Biochemist: A tryptophan lies on a strand of our target, a small GTP-binding protein domain from Tubulinosematidae, with hydrophobic and basic side chains around it.

The target sequence is MEEPSPLLRYKILIIGDSSVGKTSIIKKFINEKVPLSELETIGVDFMSKQTIIDNKEIKFLIWDTAGQERFKALTRAYYRGAQGVFIVFDLTDVGSRNSVPAWIKDVESHVEENIPRMLVGNKLDKFTGSLVEMEEFAKEMEIPFIAVSAKAVINIDNMFKRMGQMLLKKEKKHEKKRNFLLRRSGGCC

The starting minibinder, which lays two helices over that site, is ESEEERELEAEIAFIRRLLAILYAHADENDEVILDKIEMLERLLASAEAEYREVRARDAANGQQ

The two are predicted to dock like this:
Amino acid sequence: MEEPSPLLRYKILIIGDSSVGKTSIIKKFINEKVPLSELETIGVDFMSKQTIIDNKEIKFLIWDTAGQERFKALTRAYYRGAQGVFIVFDLTDVGSRNSVPAWIKDVESHVEENIPRMLVGNKLDKFTGSLVEMEEFAKEMEIPFIAVSAKAVINIDNMFKRMGQMLLKKEKKHEKKRNFLLRRSGGCC
Amino acid sequence: ESEEERELEAEIAFIRRLLAILYAHADENDEVILDKIEMLERLLASAEAEYREVRARDAANGQQ
């Protein structure tokens, strides 16, 4: 019997040094109401947005710790079930870029699955250096790169669109593997 | 009572605290709050399942 397709829901992390603008990026993508103050008091805020990417309805569940990663319980809950990660640095701040390898290792130590990752250079509105250099940095990290500006609203929707496309591509790859296994078991559907 | 058990207990307590806050603000017409609740309930179930596995493993190791 047919079943309606479940809404595709993806937990997305946004990580990076404080002051790179993680919260500003989230707020420019999501027009959610003011977050609950009780959640902010304990250093957690998460928001959701349903959108359409490549004709698929997707709900992003986006988690923002507001820089309160000191508690191990918060860190474990933060990474649990994550399906995609944005690693954010400030294009104008070399120190935040130099922290990116450590953030990558942090993801690898907490997430067992190889999930889609994207490197995000924020504050493009203030950046006067070489984007070619930033692309080369990203190639060294082996992670796709996008330059954005939360302040000027540049590429914000596009960074989430690209993440959604990577998530959908991973979903299609799993469907192909499943269909192959069903065919090998005698062609039964 | 391994360190992993204690960390999972703390994580579970933390997720339950978040849920308590969201339940207090739950409104059947606030789809955003309901979505957050649904996500945290799945995370809680995942953490509780891992906790049971770790407790079983630690008990099998015969420790006291």

What kind of evidence do we have?

Structural biologist: The structures are generated by a model and every binding effect is predicted from them, so nothing here is measured.

Biochemist: Take L to D at position 43, in the binder's second helix, where the leucine rests on target W63 and R80. How would that change engagement?

Structural biologist: It is predicted to strengthen it, and this candidate becomes the working design. D43 gives up W63, stays against R80 and forms a salt bridge with target K11. With basic neighbours like these, a carboxylate probably suits the spot better than a hydrocarbon.

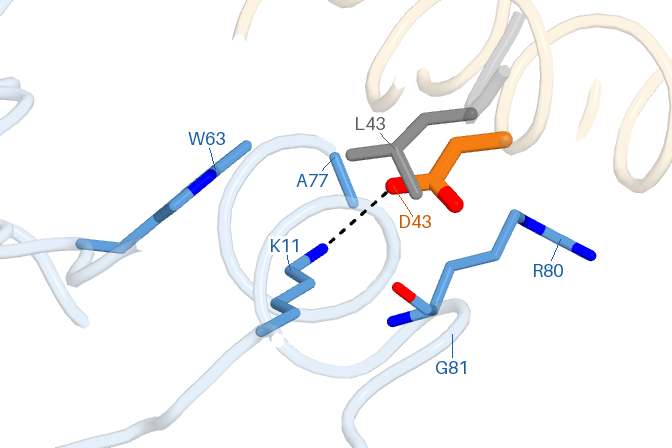
L to D at position 43 near target K11, W63 and R80, with the old side chain gray, the new one orange and target residues blue. In every panel, a dashed line is a polar contact in that particular model; a bond that most other predictions lack is treated as absent in the text.

Biochemist: Next come L to Q at position 8, F to M at 14, K to T at 36 and E to Q at 50. On the target, L8 touches R76; F14 touches V44, L74 and A77; K36 lies against F46 and hydrogen-bonds to its backbone; and E50 pairs with R76 and R80. Is the set neutral?

Structural biologist: No, it's predicted to be detrimental, and the binder sits differently. Q8 and Q50 make no lasting contact, M14 meets target F71 and L74, and T36 meets A77. Losing the charge pairing may matter, but the mutations can't be judged separately.

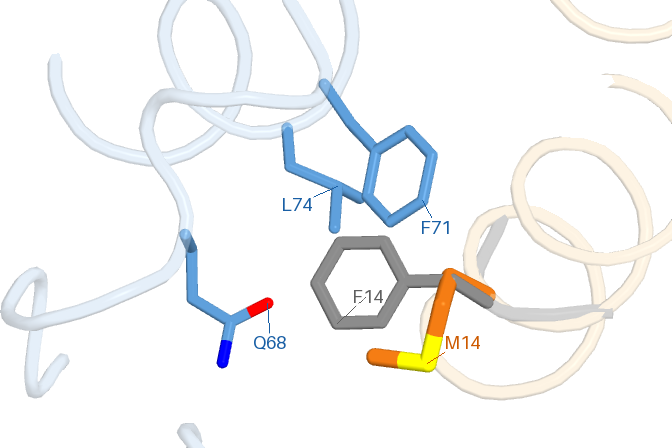
F to M at position 14 near target Q68, F71 and L74, with the old binder laid onto the new pose.

Biochemist: How is binding affected by L to N at position 34, a second-helix residue with no stable target contact?

Structural biologist: It isn't, really, in the prediction, so the working design keeps its leucine. N34 also stays off the target, which probably explains the tolerance. Binder K36 merely moves its hydrogen bond from the backbone of target F46 to that of M47.

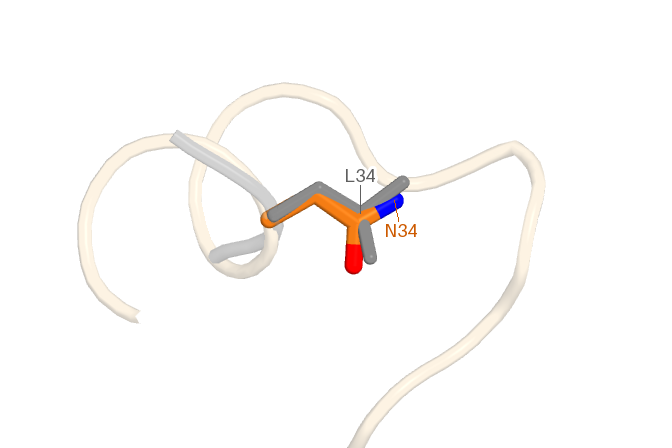
L to N at position 34, with no target residue close enough to draw.

Biochemist: Consider A to S at position 10, R to A at 17, H to A at 25 and S to N at 46. A10 grazes target A73, R17 leans on I42, H25 leans on L36, and S46 hydrogen-bonds to R80. Would one anticipate weaker binding?

Structural biologist: Yes, far weaker binding is predicted. The model finds no reliable placement, so there are no new contacts to describe. The alanines may strip too much surface from the first helix, though no one mutation can be blamed.

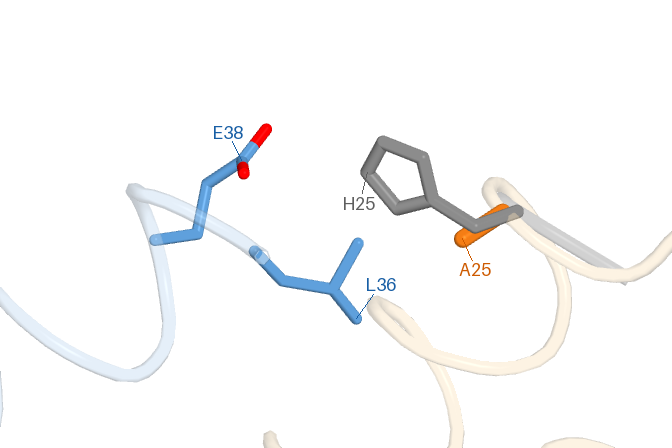
H to A at position 25 near target L36 and E38, with the candidate laid onto the earlier pose.

Biochemist: What about E to D at position 3, R to Y at 17, S to Y at 46 and A to V at 47? E3 brushes target K72, R17 touches I42, S46 bonds to R80, and A47 sits against R80 too. A gain or a loss?

Structural biologist: A large predicted loss. Y17 and V47 keep their partners, but D3 drifts free and Y46 only skims target L182. Binder L8 also leaves target R76, E11 stops lying against R80, and K36 loses its backbone hydrogen bond. Extra bulk near R80 could be unsettling the interface, but that isn't isolated.

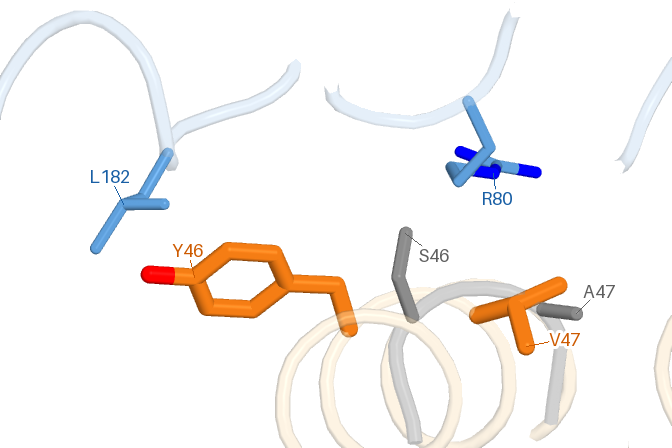
S to Y at position 46 and A to V at 47, with target R80 and L182.

Biochemist: How would Q to P at position 64 change engagement? That is the binder's tail end, with no settled target contact.

Structural biologist: It leaves predicted engagement about unchanged, and isn't carried forward. P64 makes no steady contact either, though binder K36 picks up a hydrogen bond to the backbone of target M47. Proline can disrupt a helix, but in a terminal loop it presumably has little to disturb.

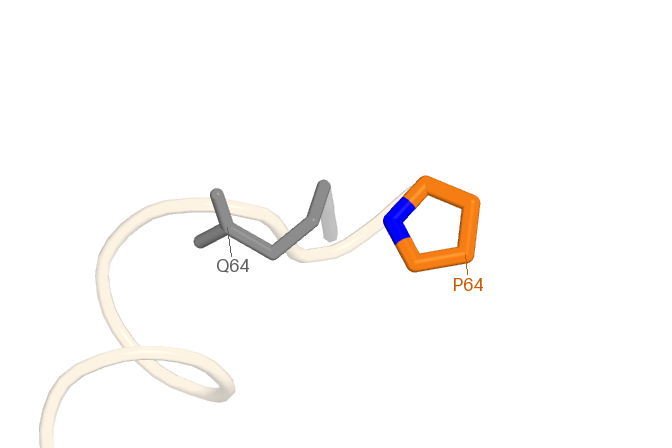
Q to P at position 64, with the old binder laid onto the new pose and no target residue close enough to draw.

Biochemist: Is L to M at position 40 neutral? That second-helix leucine nestles against target F46 and W63.

Structural biologist: Yes, neutral as modelled, so leucine stays. M40 touches the same aromatic rings, which seem content with either of these similarly sized hydrophobic side chains.

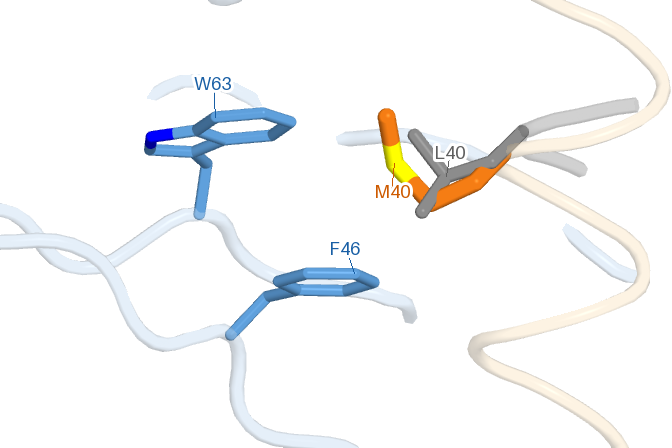
L to M at position 40 beside target F46 and W63.

Biochemist: How is binding affected by D to V at position 43, where the aspartate pairs with target K11 and touches R80?

Structural biologist: Negatively, the prediction says. V43 still touches R80, but the K11 salt bridge goes, and binder E11 no longer lies against R80. Valine and leucine both trail aspartate, which suggests that hydrophobic contact can't replace the charge pair.

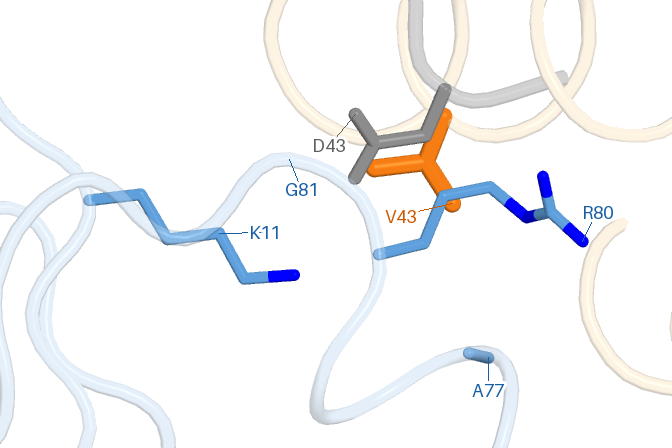
D to V at position 43 near target K11 and R80.

Biochemist: In the first helix, take L to M at position 8, E to D at 11, I to R at 15 and R to K at 17. On the target, L8 touches R76, E11 forms salt bridges with R76 and R80 and touches A77, I15 covers A77, and R17 meets I42. Should we anticipate weaker binding?

Structural biologist: Yes, much weaker in the model, which can't place this candidate with confidence. A shorter acid might miss the target's arginines, and R15 would bring positive charge near them, but neither idea is tested alone.

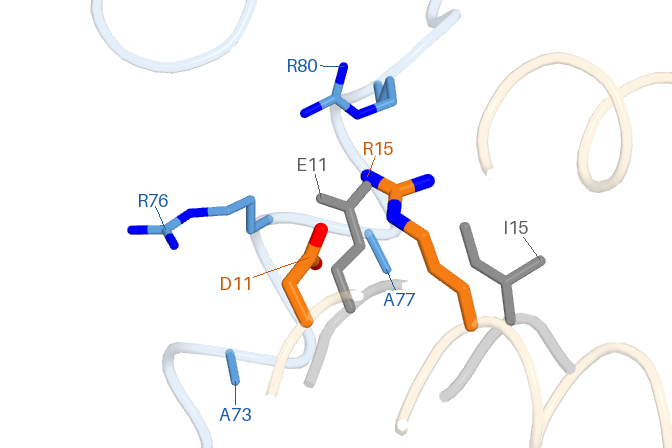
E to D at position 11 and I to R at 15, near target R76, A77 and R80.

Biochemist: Would F to V at position 14, by itself, be a gain or a loss? The ring covers target V44, L74 and A77.

Structural biologist: Neither, as computed, and the working design stands. V14 settles on target A73 and L74, so an aromatic ring seems dispensable. Binder L8 and R17 lose their contacts, and E50 loses its bridge to target R76; the contacts don't explain why that costs so little.

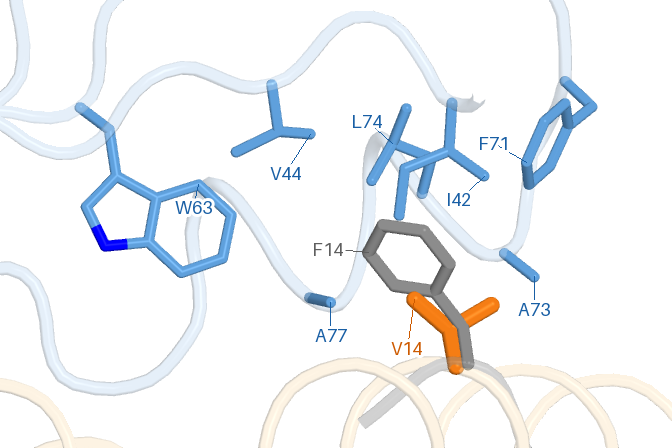
F to V at position 14 among target V44, A73, L74 and A77.

Biochemist: How would E to K at position 50 change engagement? This second-helix glutamate pairs with target R76 and R80.

Structural biologist: It is expected to weaken it. K50 hardly reaches R80, and binder K36 loses its hydrogen bond to target F46. The likely cost is the vanished salt bridges, perhaps with repulsion added.

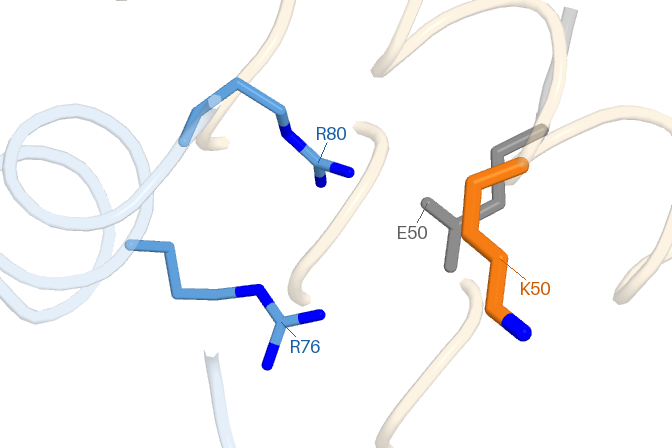
E to K at position 50 near target R76 and R80.

Biochemist: Is E to L at position 50 neutral, with an uncharged side chain replacing that partner of the arginines?

Structural biologist: No, it's detrimental in the model. L50 only grazes target R80, and binder L8 comes off R76. Since leucine carries no charge, repulsion apparently isn't needed for a loss.

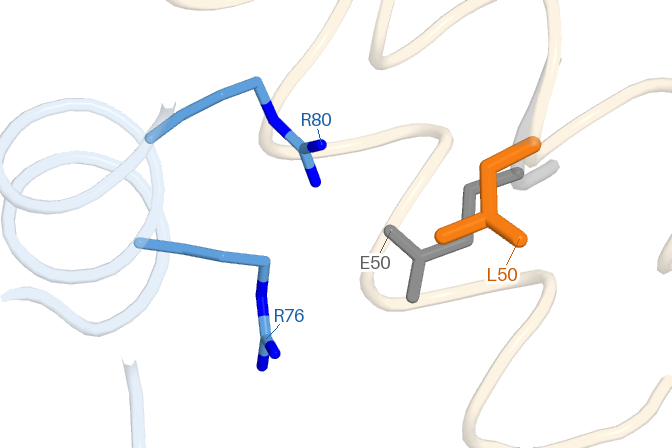
E to L at position 50 near target R76 and R80.

Biochemist: How is binding affected by D to E at position 43? The aspartate bridges to target K11 and rests on R80.

Structural biologist: Very negatively, by prediction, and no trustworthy pose emerges. The charge is the same, so the extra methylene may put the carboxylate where it fits poorly. There are no contacts to confirm that, or to say why the drop exceeds valine's.

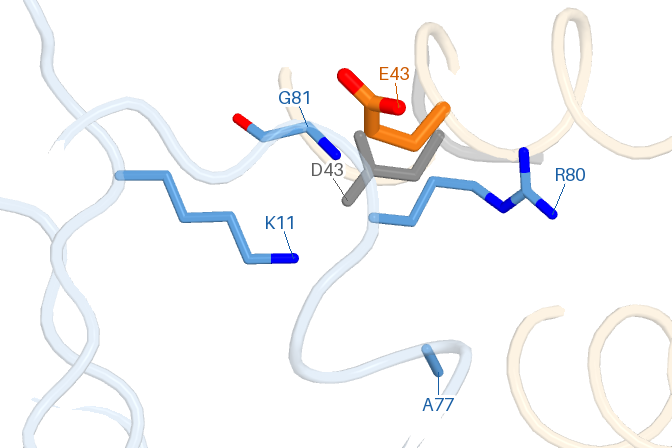
D to E at position 43 near target K11 and R80, with the candidate laid onto the earlier pose.

Biochemist: Would one anticipate weaker binding from E to A at position 50, trimming the side chain that reaches target R76 and R80?

Structural biologist: Yes, weaker binding is predicted. A50 scarcely touches R80. Small, hydrophobic and positive replacements all fall short, which points to the missing negative charge as the common cause.

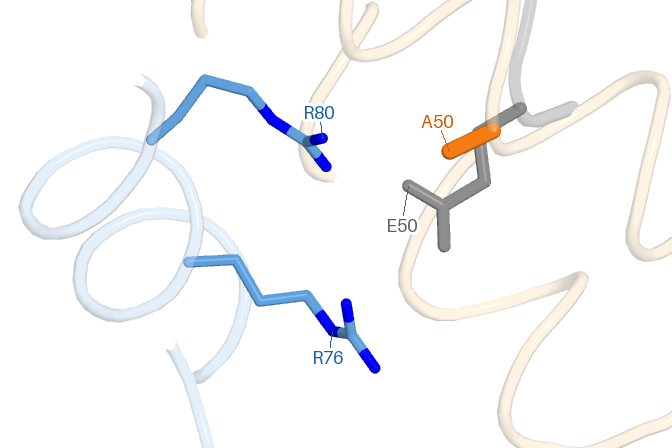
E to A at position 50 near target R76 and R80.

Biochemist: Now take F to L at position 14, D to T at 27, V to L at 32 and K to V at 36. F14 covers target V44, L74 and A77, and D27 is in the connecting loop, off the target. V32 touches target E32 and V34, while K36 lies on F46 and bonds to its backbone. A gain or a loss?

Structural biologist: A large predicted gain, and this becomes the working design. L14 sits on target A73 and L74, while T27 stays clear. L32 adds target K33 to its contacts, and V36 keeps F46 without the hydrogen bond. Better hydrophobic packing is a plausible reason, but no single mutation can take the credit.

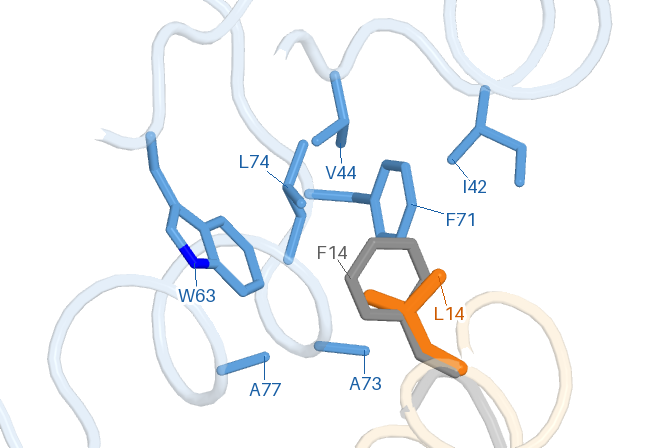
F to L at position 14 among target V44, A73, L74 and A77.

Biochemist: Which design is best overall?

Structural biologist: That one, which combines D43 with L14, T27, L32 and V36. Its modelled interface is confident, and it is predicted to bind far better than the start.

Its sequence is ESEEERELEAEIALIRRLLAILYAHATENDELILDVIEMLERDLASAEAEYREVRARDAANGQQ

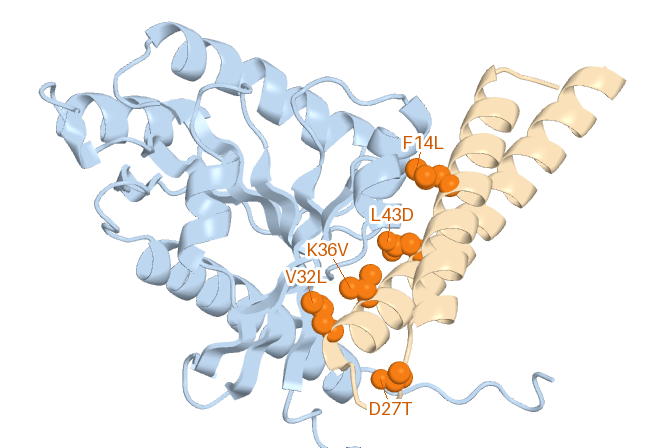
The whole final complex, with the target pale blue, the binder pale orange and side chains that differ from the start as orange spheres.

Biochemist: So what does this target want from a binder?

Structural biologist: The predictions favor a hydrophobic centre flanked by acids. Binder L18, V36, M39 and L40 cover the patch formed by target F46, L61 and W63, and methionine also serves at 40. Binder L14 and I15 cover the target's A73 to A77 stretch, with no apparent need for a ring at 14, while L32 reaches target E32 to V34.

Among the acids, the clearest preferences are aspartate at 43, facing target K11, and glutamate at 50, facing R76 and R80. Binder E3, E7 and E11 also meet the basic face formed by target K72, R76 and R80, and E31 and D35 meet R9, though these aren't tested singly. Positions 34 and 64 look tolerant.

The predictions argue against removing the charge at 43 or 50, or lengthening the acid at 43. More tentatively, since the mutations come in groups, they discourage trimming binder R17 and H25, placing arginine at 15, or adding bulk at 46 and 47 beside target R80.